# Reshaping a nanobody's interface with an LpdD-like protein

The starting design is a 114-residue nanobody set against an LpdD-like chaperone-like domain-containing protein from Clostridia. All structures and binding effects here are model predictions, not experimental findings.

Target: MGGIKNMTEQWTPKTLHLEIPLSFSSLHLQLQFVGEDLSVLVYGGEHAHIGCTVLSIPRPSLTDSQKTSCTSSVLNVTGHKDEIICRYLSEVITCKYNRTTVCSGGFHCDNLNSEQIQEIVDAVKTSCIDLFKEKGE

Starting design: QVQLVETGGGLVQPGGSLRLSCTASGFTSSYYLRTWYRQAPGKQRELVAVISRSGRLLNYTDSVRGRFTISRDNTKNMVYLQMNSLKPEDTAVYYCNVLFNLSWGQGTQVTVSS

Folding the sequences together gives this model.
Amino acid sequence: MGGIKNMTEQWTPKTLHLEIPLSFSSLHLQLQFVGEDLSVLVYGGEHAHIGCTVLSIPRPSLTDSQKTSCTSSVLNVTGHKDEIICRYLSEVITCKYNRTTVCSGGFHCDNLNSEQIQEIVDAVKTSCIDLFKEKGE
Amino acid sequence: QVQLVETGGGLVQPGGSLRLSCTASGFTSSYYLRTWYRQAPGKQRELVAVISRSGRLLNYTDSVRGRFTISRDNTKNMVYLQMNSLKPEDTAVYYCNVLFNLSWGQGTQVTVSS
């Protein structure tokens, strides 16, 4: 006779890991699904660290209630670059998929120059578009 | 709702190859990150491979790296998994999915035995 379906296997969070190449290093994205919510860890460089944490919660847009906007809470530990990375990832995912998202981490190397910092920011933005946006957007 | 159909499984000997295909329909959706998972008897479903919309970002679980290749044809809305140098440990039901979809297709059985 048939038994009860094993529910515990369906509750294991799914984890995806992606590498974003840079000319001088790599960034790593770890996406962990918590039910319908997403936890994102971004890291790379000489020493992995938590430079920023951004929690984004979906809200109807103030200018168009048919579109999703978000409200973010930001906890900074270190410099501005890590906030840019974490906020961008968290907010794009939240606004696109209407789901609570948290993004934590950062990229750390000593002596980054401004071109390397811009490359990191651009790579995160380009990869986020490739991963999460629809065709023609 | 997304509907997922996996095909291409079968019985092969160790060292053999198979190519799995995934069709997805019911896509009104903005979901472009595509995945392959597998589930062996008595084990949890595990990630095998992932590919971004352009194909530029991808990854594999360590046990299949170098042997399996994920690819996609966006004009046909198809995702593939080329599996080479198959081992008995690759025996599982293989599933494709898209980001944030919590429902699964029927999967396709891959059996590697001598």
């Amino acid at each position: 006779m048939g038994g009860i379906k094993n529910m515990t296997e369906q509750w294991t969070p799914k984890t995806l890991h992606l590498e974003i190449p840079l000319s001088f290093s790599s960034l790593h994205l770890q996406l962990q699904f918590v039910g319908e919510d997403l936890s994102v860890l971004v890291y790379g460089g000489e020493h992995a660290h938590i430079g920023c944490t951004v929690l984004s919660i979906p809200r109807p847009s103030l200018t168009d209630s048919q579109k999703t906007s978000c409200t973010s809470s930001v906890l900074n530990v270190t410099g501005h670059k890590d906030e840019i990375i974490c906020r961008y990832l968290s907010e794009v995912i939240t606004c696109k998929y209407n789901r609570t998202t948290v993004c934590s981490g950062g990229f750390h190397c000593d002596n980054l120059n401004s071109e390397q910092i811009q490359e990191i920011v651009d790579a995160v933005k380009t990869s986020c578009i490739d991963l999460f946006k629809e065709k023609g957007e | 709702q997304v509907q997922l159909v996996e095909t291409g499984g079968g019985l092969v000997q160790p060292g053999g190859s198979l190519r799995l295909s995934c069709t997805a329909s019911g896509f009104t959706s903005s979901y472009y990150l595509r995945t392959w998972y597998r589930q062996a008897p008595g084990k949890q479903r595990e990630l095998v491979a992932v590919i971004s919309r352009s194909g530029r970002l991808l990854n594999y679980t360590d046990s299949v790296r170098g042997r399996f290749t994920i690819s996609r044809d966006n004009t046909k809305n198809m995702v593939y998994l080329q599996m080479n140098s198959l081992k008995p440990e690759d025996t599982a039901v293989y599933y494709c999915n898209v980001l944030f979809n919590l429902s699964w297709g029927q999967g396709t059985q891959v059996t590697v035995s001598s």

Numbering is sequential along each chain, with no antibody scheme. The binder's CDR1 lies against target Leu131 and Glu134, while its CDR2 hydrogen-bonds to target Asp130 and His17. In CDR3, Leu99 and Phe100 cover a hydrophobic target patch that includes Phe33, Leu38 and Tyr97. The framework meets target Lys14 and Leu16. Each design is compared with the template, the best design so far.

## The edges of CDR2 and CDR3

With Leu58Phe+Leu102Pro, the modelled complex seems more tightly bound, and this becomes the template. Binder Phe58 only grazes target Leu18, as leucine did, and Pro102 gives up faint contact with target Gly35 and Glu36. Neither explains the gain, which may arise in the framework: binder Tyr37 leaves target Lys14 and, along with binder Arg45, settles against target Trp11.

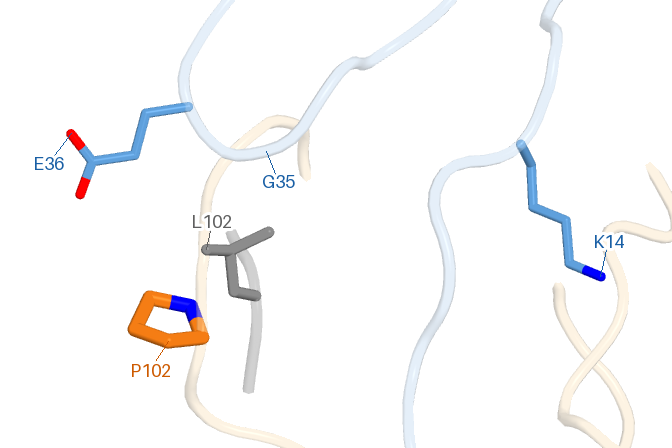
Leu102Pro near target Lys14, Gly35 and Glu36, with the old side chain gray, the new one orange and target residues blue. The close-ups each come from a single predicted structure, whose polar contacts are dashed; the text goes by what most predictions agree on, which may be fewer bonds.

## CDR2 and the hydrophobic patch

The Ser52Asp+Phe100Pro design's predicted affinity is far lower than the template's. No reliable pose emerges, so reasons must be inferred from the old contacts. Binder Ser52 hydrogen-bonds to target Asp130, which an aspartate would probably repel, and proline cannot cover the hydrophobic patch as phenylalanine does.

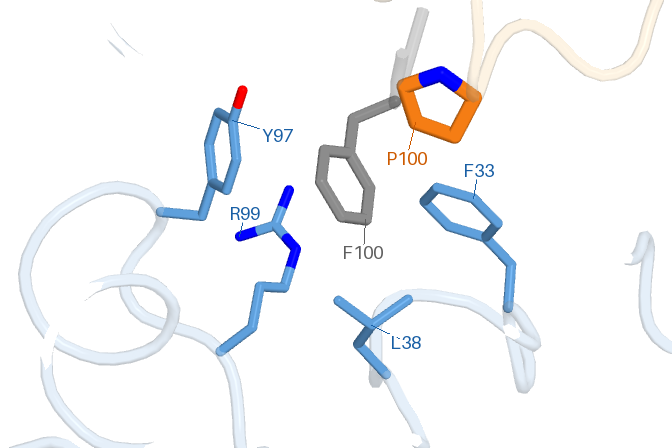
Phe100Pro with target Phe33, Leu38, Tyr97 and Arg99.

In terms of predicted binding, Phe58Met+Asn59Ile is a large step backward, leaving the binder's placement uncertain. Binder Phe58 has little contact to lose, but Asn59 hydrogen-bonds to the backbone of target His17, something an isoleucine side chain cannot do.

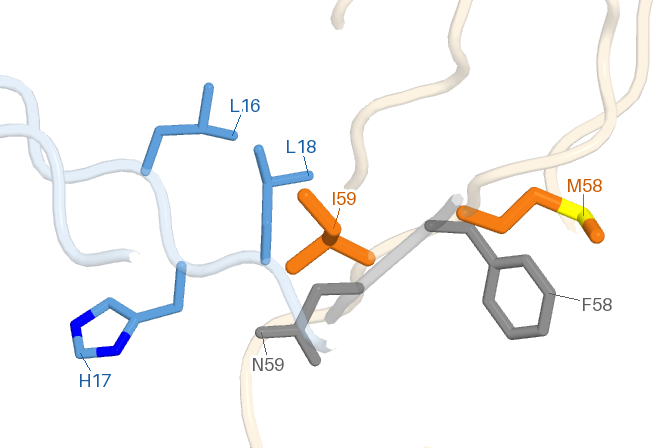
Asn59Ile and Phe58Met beside target Leu16, His17 and Leu18.

The Ser30Gly+Ser54Asp design's engagement is expected to fade sharply, and no dependable pose is found. In the template, Ser30 has no lasting contact, whereas Ser54 bonds to target Asp130 through both backbone and side chain. Placing one acid beside another is again a plausible cause.

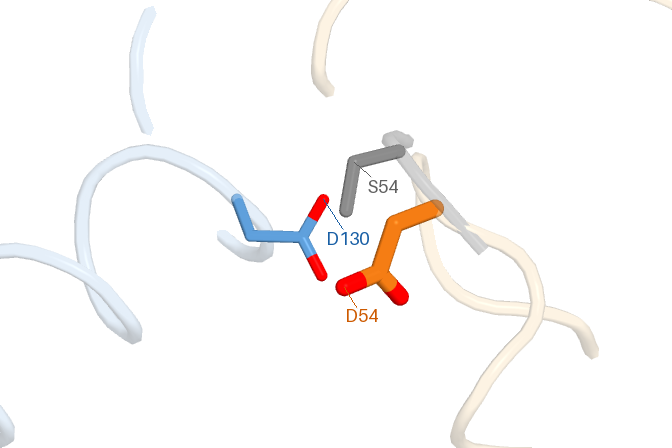
Ser54Asp beside target Asp130.

With Leu57Ser+Asn59Leu+Phe100Asn, the complex is predicted to be far more loosely bound, with no clear pose. The template's Leu57 rests on target Ile20, Ser127 and Leu131. Both it and binder Phe100 become smaller and polar, while position 59 loses its hydrogen-bonding amide, so any of the three could be responsible.

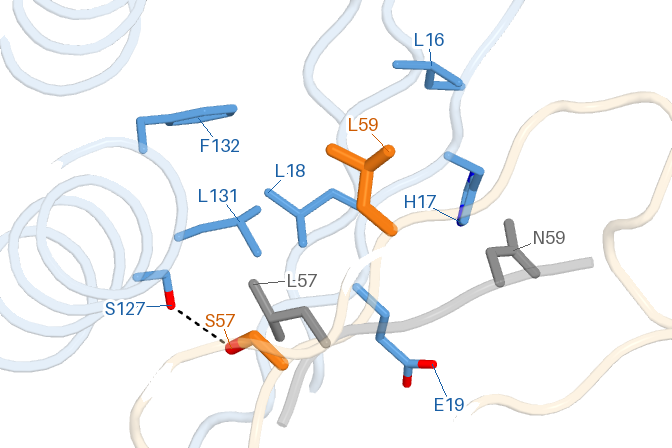
Leu57Ser and Asn59Leu with target His17, Leu18, Ser127 and Leu131.

For Leu57Lys+Phe100Glu, computed affinity is far below the template's, and the pose is unresolved. Both mutations put a charge where a nonpolar side chain sat against the target, and shedding water from those charges is probably costly.

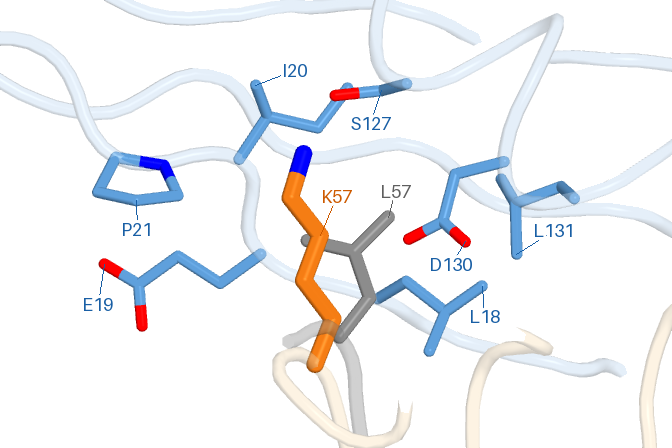
Leu57Lys laid onto the template's pose, near target Ile20, Ser127 and Leu131.

Ser52Glu+Arg56Leu+Leu57Gln is a major setback for predicted binding, again without a trustworthy pose. It would bring an acid toward target Asp130, remove binder Arg56's hydrogen bond to target Ser127 and make position 57 polar. These effects cannot be separated.

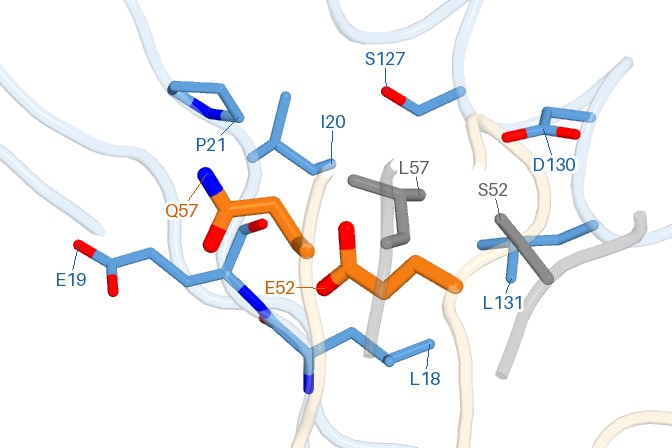
Leu57Gln and Ser52Glu laid onto the template's pose, near target Ile20, Asp130 and Leu131.

## CDR1 and the end of the target helix

The Ser29Tyr+Tyr32Gly design's modelled engagement intensifies, making it the new template. Binder Tyr29 brushes target Glu134, where serine had no regular partner. Gly32 trades tyrosine's packing against target Lys133 and Glu134 for light contacts. Two hydrogen bonds appear nearby: binder Leu33 pairs backbone to backbone with target Leu131, and binder Arg53 reaches the backbone of target Lys133. Removing the bulky ring at 32 may let the loop approach more closely, though neither mutation is tested alone.

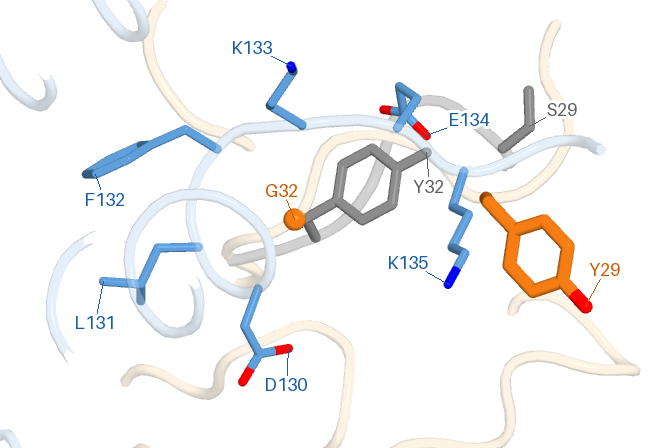
Tyr32Gly and Ser29Tyr beside target Asp130 through Lys135.

## CDR3 and the target's strands

With Tyr29Ala+Leu99Phe+Pro102Leu, the computed complex seems about as tightly bound, so the template stays. Binder Phe99 keeps leucine's contacts with target Phe33, Tyr97 and Phe132 and adds Leu16, Leu31 and Leu38. Binder Leu102 meets target Glu36, while Ala29 loses touch with target Glu134. Broader packing evidently does not guarantee a gain.

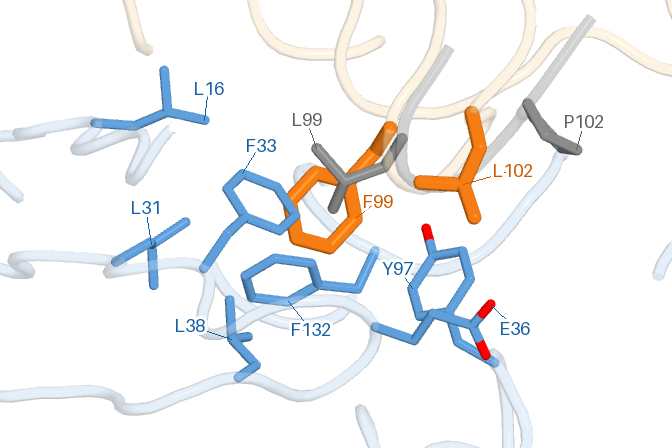
Leu99Phe and Pro102Leu with target Leu16, Phe33, Glu36 and Tyr97.

The Leu99Phe+Asn101Glu+Pro102Leu design's predicted affinity is higher, and it becomes the template. The pose shifts: binder Phe99 leaves target Tyr97 and Phe132 and lies against Lys14, Thr15, Leu16, Leu31 and Phe33. Binder Leu102, unlike proline, reaches target Phe33, Glu36 and Arg99. Target Lys14 now hydrogen-bonds to binder Asn97 and to the backbones of Phe99 and the previously unengaged position 101. Binder Tyr37 and Arg53 bond to the backbones of target Thr15 and Phe132, respectively.

This design differs from the previous one both in gaining Glu101 and in keeping Tyr29, so the glutamate cannot take sole credit.

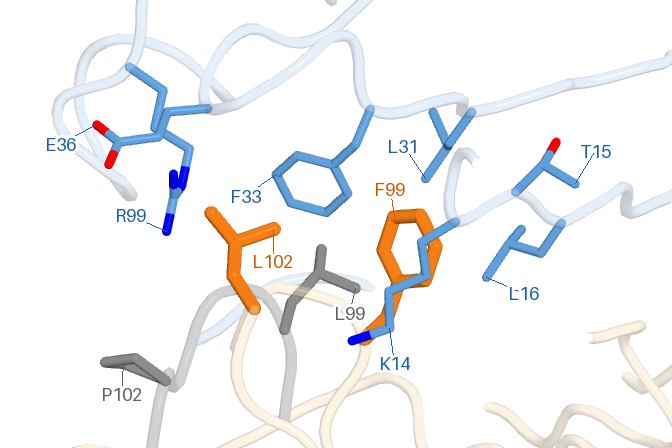
Leu99Phe and Pro102Leu with target Lys14, Leu16, Phe33, Glu36 and Arg99.

## CDR1, CDR2 and the target's tail

For predicted binding, Ser30Asp+Leu33Ile is a long step back from the template. Binder Ser30 rests against target Glu137, whereas Asp30 sits near the like charge of target Glu134. Binder Ile33 still touches target Leu131 and adds Leu16, but loses the backbone hydrogen bond, perhaps because isoleucine branches so close to the main chain.

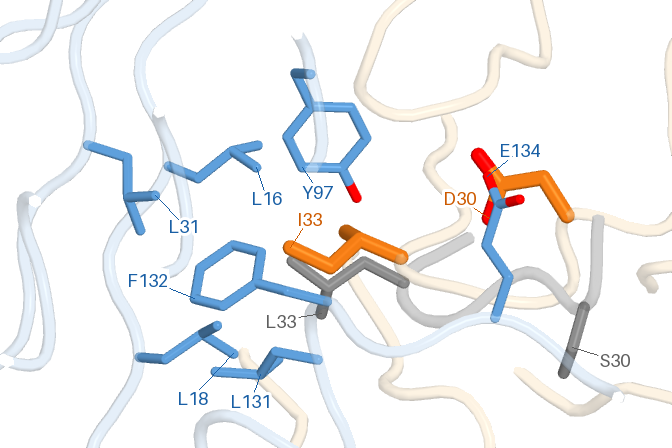
Leu33Ile and Ser30Asp near target Leu16, Leu131 and Glu134.

The Ser30Asp+Arg53Ala design's engagement is predicted to weaken greatly. Here binder Asp30 lies against target Lys135, so repulsion is not a general explanation for that mutation. Binder Ala53 keeps its backbone bonds to target Asp130 but loses arginine's side-chain bonds to the backbones of target Ile129 and Phe132. Farther away, bonds to target Lys14 and Thr15 also disappear.

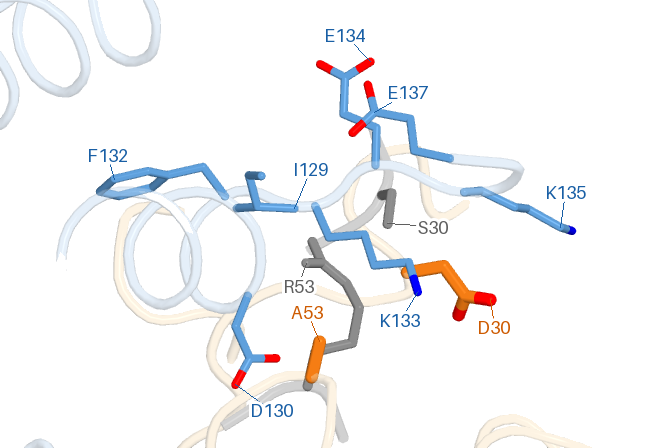
Arg53Ala and Ser30Asp with target Ile129, Asp130, Phe132 and Lys135.

With Arg53Ala+Phe58Leu, the modelled complex seems much more loosely bound. Binder position 58 only skims target Leu18 before and after, so the missing arginine bonds are the likelier cause. Arginine is well suited to the exposed carbonyls at the end of a helix.

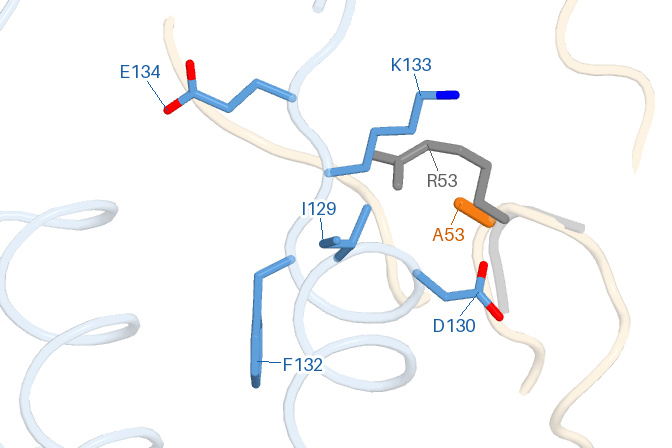
Arg53Ala beside target Ile129, Asp130, Phe132 and Glu134.

The Tyr29Ala+Ser30Asp+Phe58Leu design's computed affinity is lower than the template's, though the drop is less severe. Binder Ala29 loses light contacts with the target's tail, Asp30 gains a backbone bond to target Glu134, and Leu58 still grazes target Leu18. These changes explain little, but the more distant bonds from binder Tyr37 and Asn97 are also lost.

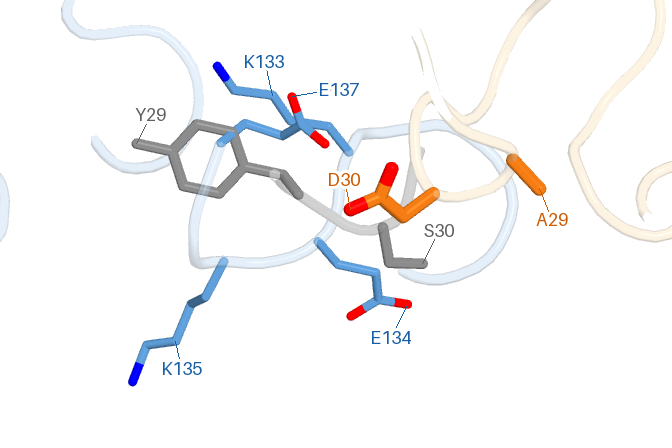
Ser30Asp and Tyr29Ala near target Lys133, Glu134, Lys135 and Glu137.

In terms of expected binding, Leu33Ile+Arg53Ala is a large step backward. Binder Ile33 spreads across target Leu16, Leu131 and Phe132, yet again lacks the backbone bond, and Ala53 again forfeits arginine's side-chain bonds. The extra nonpolar contact apparently cannot compensate.

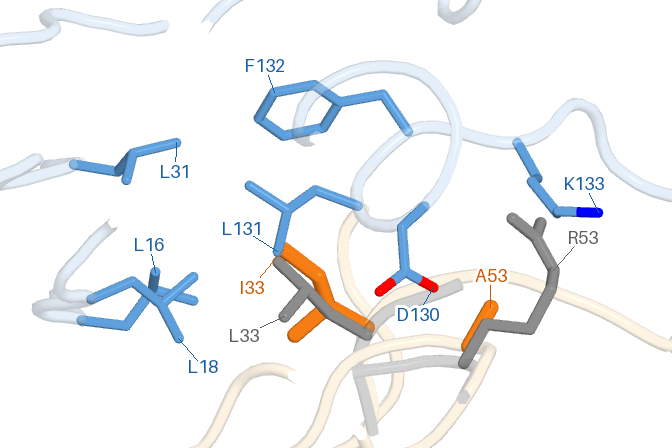
Arg53Ala and Leu33Ile with target Leu16, Asp130, Leu131 and Phe132.

The Tyr29His+Ser30Val+Ser52Phe design's predicted engagement falls away steeply, with no convincing pose. Binder positions 29 and 30 lie at the edge, along the target's tail. Phe52 is the stronger suspect, since it replaces a small hydrogen-bond partner of target Asp130 with a bulky ring.

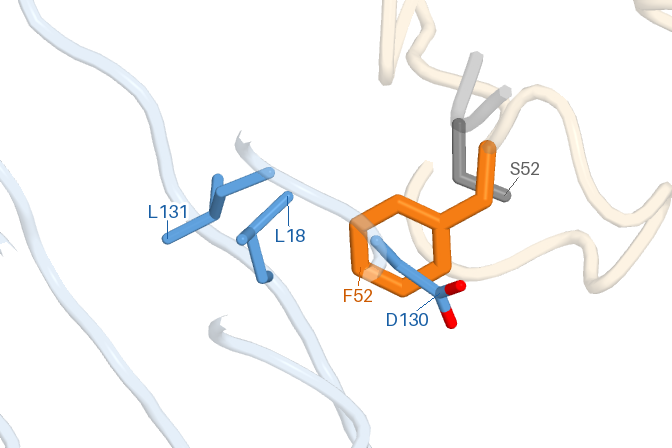
Ser52Phe near target Leu18, Asp130 and Leu131.

## The whole interface

The best design carries Ser29Tyr+Tyr32Gly+Leu58Phe+Leu99Phe+Asn101Glu, with position 102 back to its original leucine. It is predicted to bind far better than the starting design.

Final design: QVQLVETGGGLVQPGGSLRLSCTASGFTYSYGLRTWYRQAPGKQRELVAVISRSGRLFNYTDSVRGRFTISRDNTKNMVYLQMNSLKPEDTAVYYCNVFFELSWGQGTQVTVSS

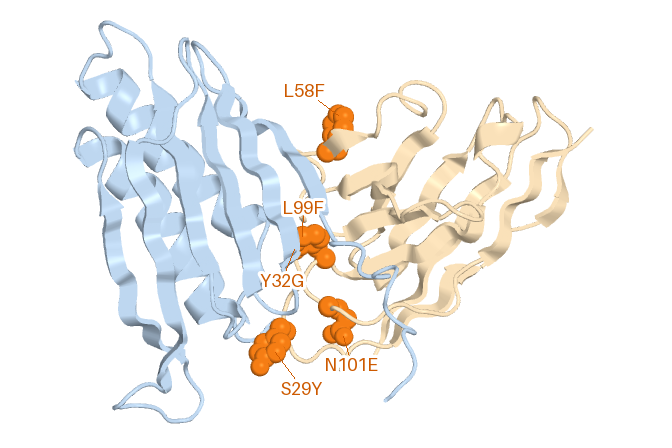
The final complex, with the target pale blue, the binder pale orange and side chains that differ from the start as orange spheres.

The predictions favor a binder that combines hydrogen bonds at the end of the target helix with nonpolar packing beside it. Around target Asp130, that means small hydroxyl side chains at binder positions 52 and 54 and arginine at 53. Nearby, they favor glycine at 32 together with tyrosine at 29, leucines at 33 and 57 against target Leu131, and asparagine at 59 for the backbone of target His17. In CDR3, they favor aromatic rings at 99 and 100 and leucine at 102 over the hydrophobic patch, with Asn97 and the backbones of Phe99 and Glu101 holding target Lys14.

They disfavor acids or bulky rings replacing the serines beside target Asp130, polar or charged residues at binder positions 57 and 100, proline at 100, nonpolar residues at 59, alanine at 53, isoleucine at 33 and aspartate at 30. Because every design combines mutations, each single-position preference remains an inference.